# Substitutions in a nanobody against a staphylococcal integrase

The target was a site-specific integrase from *Staphylococcus aureus*.

Target sequence: MKVQRIEVENKPYPLYLLLDKEYQLIEPVMKFIKYLDNTGKSPNTIKAYCYHLKLLYEFMEQRGVILNDINFELLADFVGWLRYPSASNVIDLQSKKAIREETTVNTILNVVMSFLDYLSSI

Starting nanobody, numbered sequentially: EVQLVESGGGLVQPGRSLTLSCAASGFTFGGNINGWYRQAPGKQRELVAAITDDGIVYADSVKGRFTISRDNAKNSIYLQMNSLRPEDTALYYCAAQKSTSGGAIPYWGQGTQVTVSS

Structure prediction before any mutation:
Amino acid sequence: MKVQRIEVENKPYPLYLLLDKEYQLIEPVMKFIKYLDNTGKSPNTIKAYCYHLKLLYEFMEQRGVILNDINFELLADFVGWLRYPSASNVIDLQSKKAIREETTVNTILNVVMSFLDYLSSI
Amino acid sequence: EVQLVESGGGLVQPGRSLTLSCAASGFTFGGNINGWYRQAPGKQRELVAAITDDGIVYADSVKGRFTISRDNAKNSIYLQMNSLRPEDTALYYCAAQKSTSGGAIPYWGQGTQVTVSS
Repeated sequence: MKVQRIEVENKPYPLYLLLDKEYQLIEPVMKFIKYLDNTGKSPNTIKAYCYHLKLLYEFMEQRGVILNDINFELLADFVGWLRYPSASNVIDLQSKKAIREETTVNTILNVVMSFLDYLSSI
Repeated sequence: EVQLVESGGGLVQPGRSLTLSCAASGFTFGGNINGWYRQAPGKQRELVAAITDDGIVYADSVKGRFTISRDNAKNSIYLQMNSLRPEDTALYYCAAQKSTSGGAIPYWGQGTQVTVSS
């Protein structure tokens, strides 16, 4: 997965896209980026959203699921994965806490929920 | 059977121009996302230019020098590459996506080599 900075024809500021593991652009994310731009989100906010959605798509790849498979149970697994991405059966005695703070996890989840809500409305 | 066939690559001097072409069979470019990607030796593949429902996008490194276009009658896309630099040296891929209810189906051409060197 790759976040790529791009230039949109007829816009004086950069935007960002998410590329999949095959390095093609991800259409649902591109549509969401257009929506965010049209509703006044800054390029820096859009960049942060792309990196948060990259985590969702990396999770989906690891679990062998597609966007249409996402439900409440998979979102709960995603939250757990954001804290402890390495695996369900690894004991890490050197890591006594999650790799991400709860506020960071909540921010990422809010972006993912906003994305899913957008897709359901279109 | 979907096929994307690139042409127009080659060896050119810095500052010169090339036009890449990609013809599709078994697939219609119009109404779908399509574009050009490149991969230089030792680097990740990157988007160069794409035609989307929301307009045309370019990589930062090629804006103002490269222009993507589509001819729906010939079912072909083109990449006009002006003011070529040695860092534009790469294998250039034509690519397209077909939207489905379960996601997008990606298609790739074989690639055409562009080498910018004295």

All structures and outcomes were computed predictions, not measurements.

## Round 1

With threonine in place of Ile33 and valine in place of Ala96, the complex was predicted to be less stable than with the starting nanobody, which remained the baseline. Thr33, in CDR1, traded packing against target Leu25 and Glu27 for a hydrogen bond to Glu27. Framework Tyr37 also lost its contacts with target Tyr23, Gln24 and Leu25.

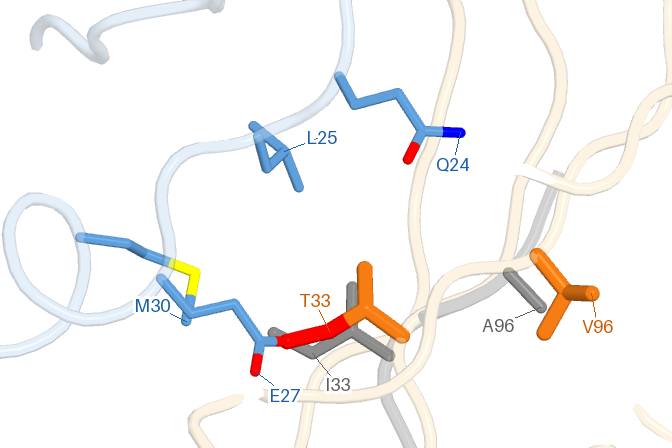
Thr33 and Val96 near target Gln24, Leu25 and Glu27, with old side chains gray, new ones orange and target residues blue. Dashes in these pictures mark polar contacts in a single prediction; only those that persist from model to model count as bonds in the text.

## Round 2

Modelled with arginine in place of Ala96 and tyrosine in place of Gly102, both in CDR3, the nanobody seemed a much weaker binder. Tyr102 reached target Ile66, but binder Tyr37 again lost its contacts. Both enlargements of position 96 accompanied that loss, suggesting little room there.

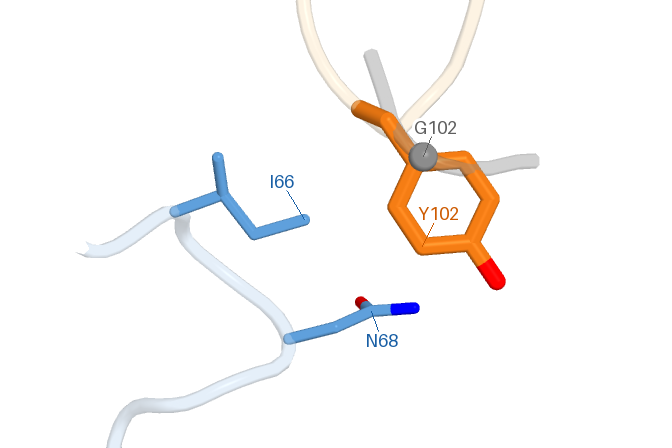
Tyrosine in place of Gly102, near target Ile66 and Asn68.

## Round 3

One would expect valine in place of Thr52 and phenylalanine in place of Tyr107 to weaken binding. Each removed a hydroxyl, yet Val52 in CDR2 still lay against target Met30, and Phe107 in CDR3 kept the backbone hydrogen bond to target Gln24. The contacts left the decline unexplained.

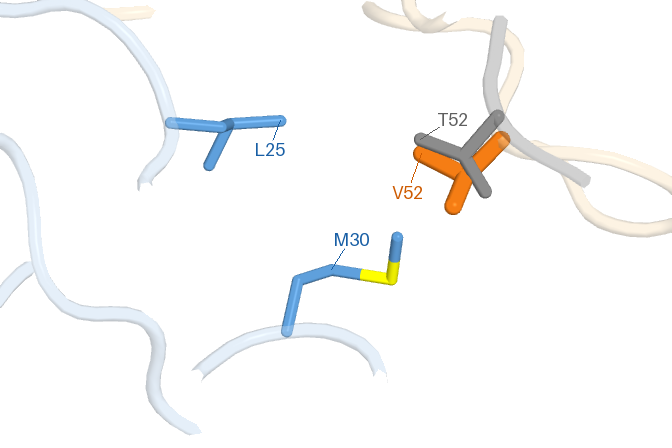
Valine in place of Thr52, near target Leu25 and Met30.

## Round 4

The variant with asparagine in place of Ser99 and arginine in place of Pro106 was predicted to bind about as tightly as the baseline. Within CDR3, Asn99 preserved the hydrogen bond to target Glu27, and Arg106 added a salt bridge to target Asp20 without evident net benefit. Neither was kept.

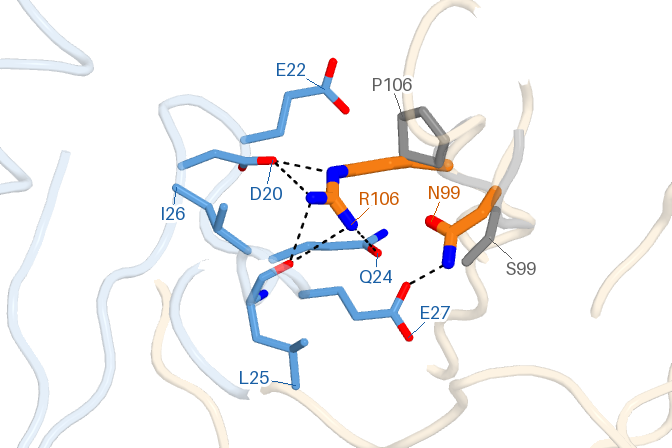
Asn99 and Arg106 near target Asp20, Gln24 and Glu27.

## Round 5

With leucine in place of Ala50 and lysine in place of Ile56, both in CDR2, the predicted complex was far less stable. Lys56 formed no salt bridge with neighbouring target Glu9. Leu50 pressed against target Leu25 while binder Tyr37 lost its hydrogen bond to that residue's backbone, possibly through crowding.

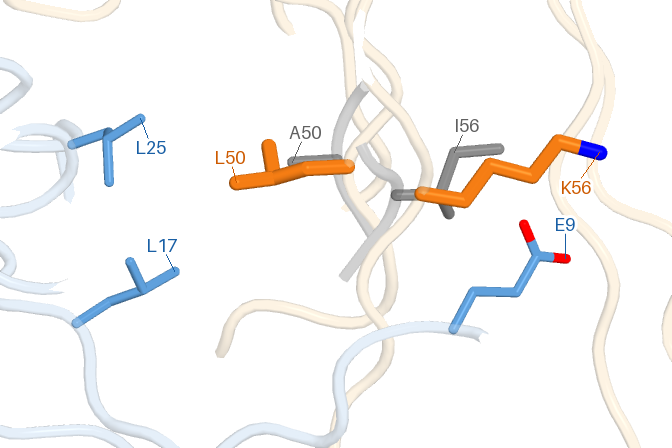
Leu50 and Lys56 near target Glu9, Leu17 and Leu25.

## Round 6

Modelled with histidine in place of Ile33, threonine in place of Ala95 and tryptophan in place of Gly102, the nanobody seemed a far weaker binder. All three side chains grew, but no reliable pose emerged to show which mattered.

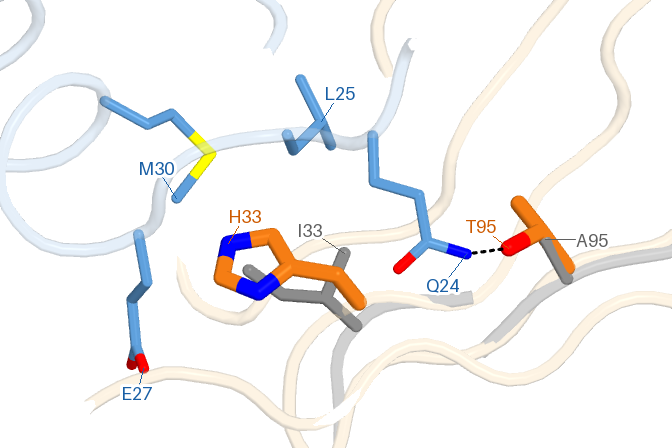
His33 and Thr95 with target Gln24, Leu25, Glu27 and Met30.

## Round 7

One would expect threonine in place of Gly55 and tyrosine in place of Ala104 to tighten binding. Neither original residue had made steady contact. Thr55 now hydrogen-bonded to target Lys34, while Tyr104 hydrogen-bonded to target Asp20 and rested against Ile26, Glu27 and Pro28, a patch plausibly suited to a ring with a polar tip. Both substitutions entered the baseline.

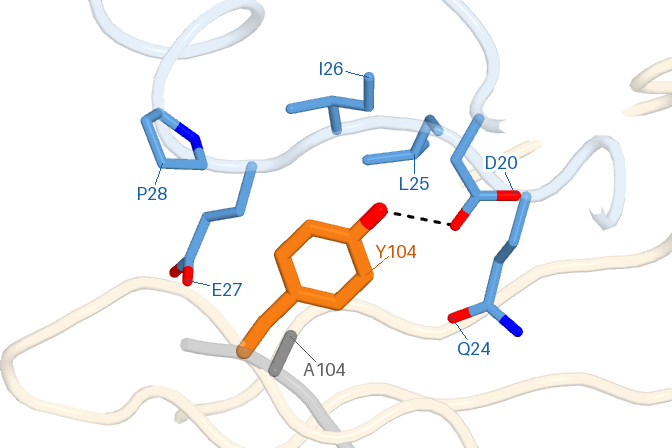
Tyrosine in place of Ala104, near target Asp20, Ile26, Glu27 and Pro28.

## Round 8

The variant with lysine in place of Ile56 and asparagine in place of Tyr107 was predicted to bind far less tightly than the new baseline. Lys56 again added no salt bridge. Binder positions 107 and 97 both lost hydrogen bonds to target Gln24, suggesting that the aromatic ring had helped position CDR3.

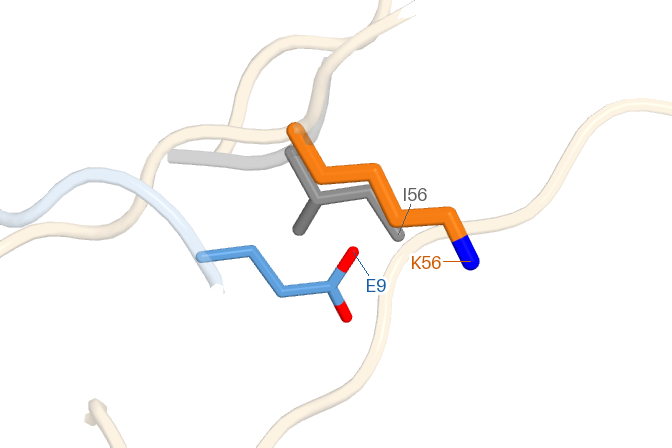
Lysine in place of Ile56, near target Glu9.

## Round 9

With leucine in place of Ile56, arginine in place of Tyr58 and alanine in place of Gly103, the computed complex was much less stable. Arg58 gained a salt bridge to target Glu7, but framework Lys63 lost its own. Leu56 kept the backbone hydrogen bond to target Glu9 without isoleucine's packing.

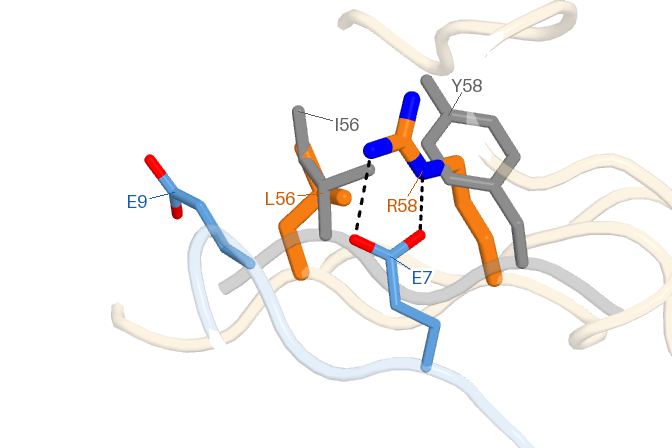
Leu56 and Arg58 near target Glu7 and Glu9.

## Round 10

Modelled with asparagine in place of Asp54, histidine in place of Tyr58 and arginine in place of Tyr107, the nanobody appeared to bind far more weakly. Asn54 lacked the charge that had paired with target Lys34, but the pose was too uncertain to establish a cause.

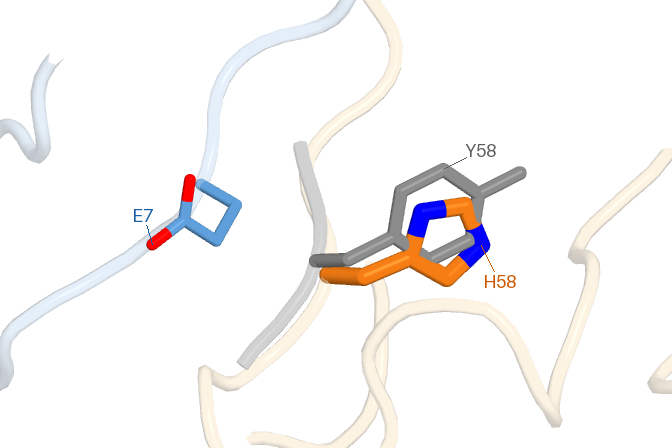
Histidine in place of Tyr58, with target Glu7.

## Round 11

One would expect lysine in place of Ser99 and tyrosine in place of Pro106 to weaken binding greatly. Lys99 gave up the hydrogen bond to target Glu27 and approached target Lys31, probably causing repulsion. Tyr106 hydrogen-bonded to target Asp20, but binder Tyr104 ceased to do so.

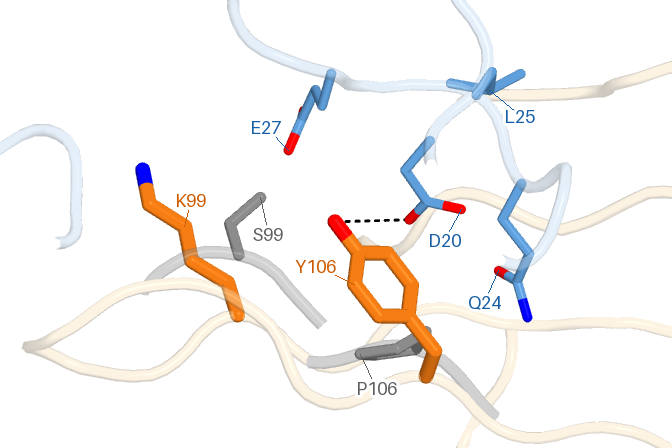
Lys99 and Tyr106 near target Asp20, Gln24 and Glu27.

## Round 12

The variant with arginine in place of Ile56 and leucine in place of Ala59 was predicted to bind more tightly, and became the baseline. Arg56 retained isoleucine's contacts with target Glu9 and added the salt bridge that lysine had never formed. Leu59, like alanine, only grazed target Gln4 and Arg5. Framework Lys63 also gained hydrogen bonds to the target backbone at Val8 and Lys11.

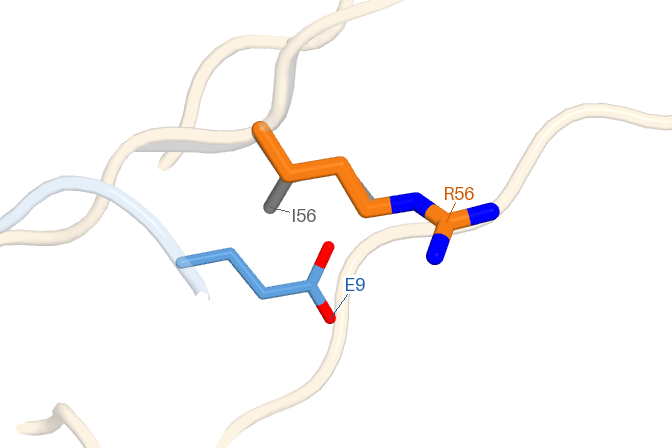
Arginine in place of Ile56, near target Glu9.

## Round 13

With glutamate in place of Arg56, phenylalanine in place of Tyr104 and tryptophan in place of Tyr107, the predicted complex was far less stable. No dependable pose emerged, so repulsion between Glu56 and target Glu9, or loss of the hydroxyl facing target Asp20, remained conjecture.

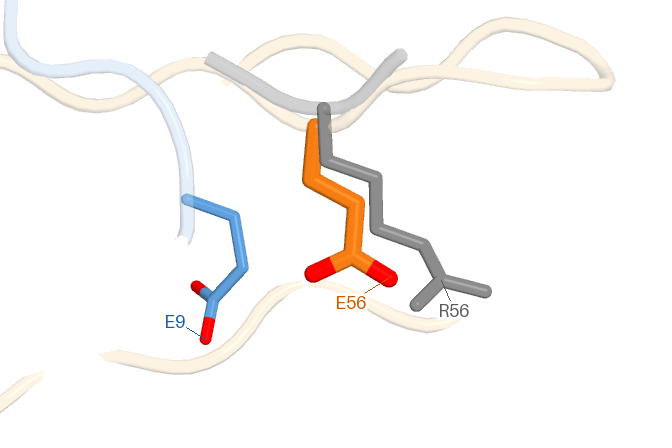
Glutamate in place of Arg56, with target Glu9.

## Round 14

Modelled with alanine in place of Val57, tyrosine in place of Gln97 and aspartate in place of Ser99, the nanobody seemed a much weaker binder. Tyr97 exchanged glutamine's hydrogen bonds with target Gln24 and Leu25 for bonding to Glu27. Asp99 lost contact with that glutamate, perhaps repelled, while Ala57 still touched target Ile6 and Val8.

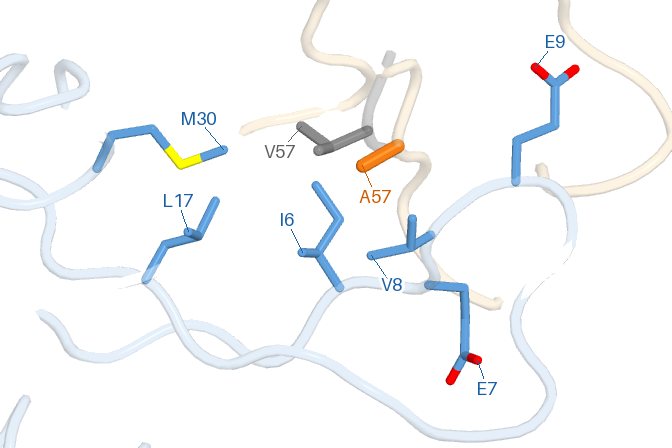
Alanine in place of Val57, near target Ile6, Val8, Leu17 and Met30.

## Round 15

One would expect threonine in place of Asn34 and isoleucine in place of Arg56 to weaken binding. Binder position 34 made no steady contact before or after, so the lost salt bridge to target Glu9 was the likelier cause, although an indirect effect of Thr34 remained possible.

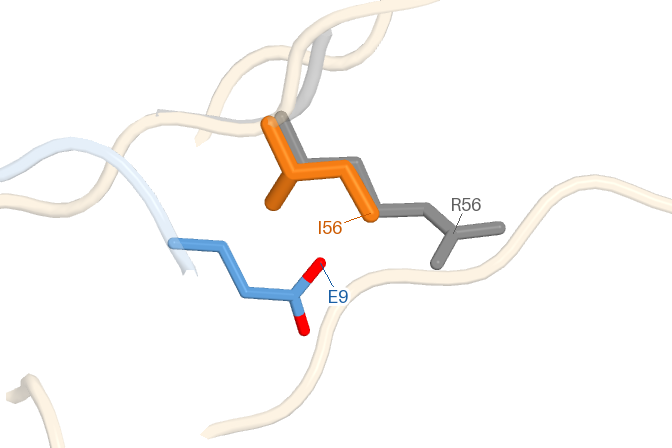
Isoleucine in place of Arg56, near target Glu9.

## Round 16

The variant with leucine in place of Ile33, isoleucine in place of Arg56 and phenylalanine in place of Val57 was predicted to bind more tightly, and became the baseline. Leu33 kept its predecessor's contacts, and Ile56 gave up the salt bridge. Phe57 reached beyond target Ile6 and Val8 to Leu17, Met30 and Lys34. Covering this largely hydrophobic patch probably outweighed the loss, though Phe57 was never tested alone.

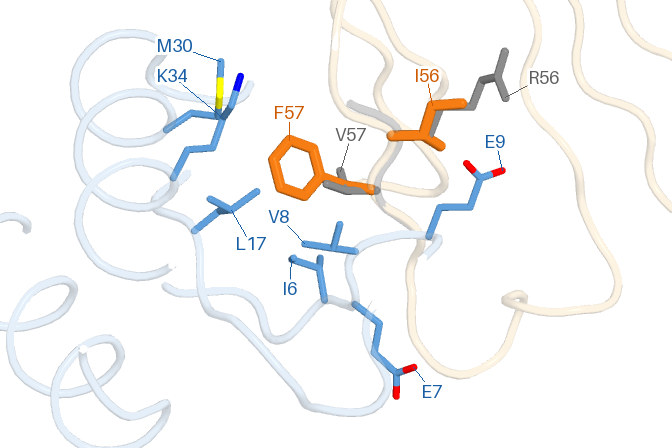
Ile56 and Phe57 near target Ile6, Val8, Glu9, Leu17, Met30 and Lys34.

## Round 17

With isoleucine in place of Phe57 and aspartate in place of Pro106, the computed complex was much less stable. The smaller Ile57 no longer reached target Val8 or Lys34, and Asp106 brought negative charge close to target Asp20 and Glu22. Either could have accounted for the decline.

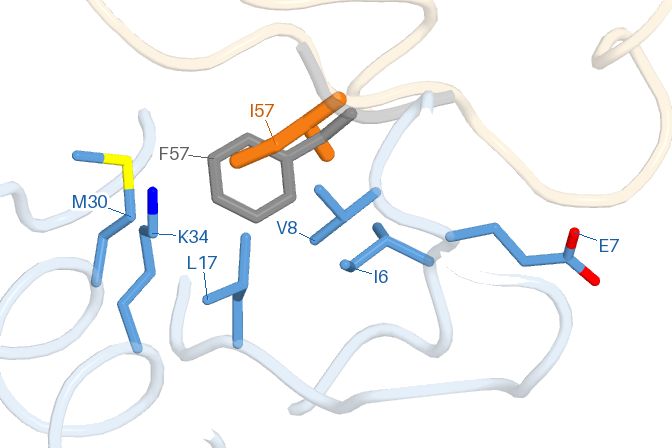
Isoleucine in place of Phe57, near target Ile6, Val8, Leu17, Met30 and Lys34.

## What the predictions favored

The best design came from round 16 and was predicted to bind far better than the start. Its substitutions were Leu33, Thr55, Phe57, Leu59 and Tyr104.

Final sequence: EVQLVESGGGLVQPGRSLTLSCAASGFTFGGNLNGWYRQAPGKQRELVAAITDDTIFYLDSVKGRFTISRDNAKNSIYLQMNSLRPEDTALYYCAAQKSTSGGYIPYWGQGTQVTVSS

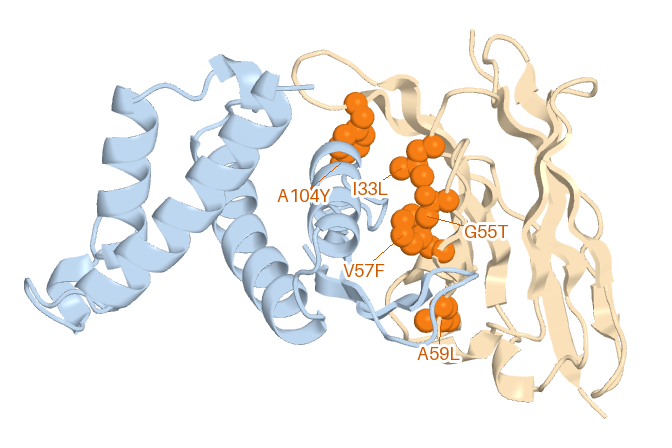
The final complex, with the target pale blue, the binder pale orange and side chains differing from the start as orange spheres.

In CDR2, the predictions favored backbone pairing of positions 56 and 58 with target Glu9 and Glu7, a large aromatic at 57 for the hydrophobic patch, and Asp54 and Thr55 facing target Lys34. Isoleucine or arginine served at 56.

In CDR3, they favored glutamine at 97 for target Gln24 and Leu25, a small neutral hydrogen-bonding residue at 99 for target Glu27, tyrosine at 104 for target Asp20, and keeping Tyr107. An aliphatic residue at binder position 33 and an undisturbed framework Tyr37 completed the surface around target Leu25.

They disfavored variants that enlarged binder positions 50 or 96, brought like charges together, or gained a contact while another binder residue lost the same partner. Because substitutions always came in groups, these preferences remained inferences.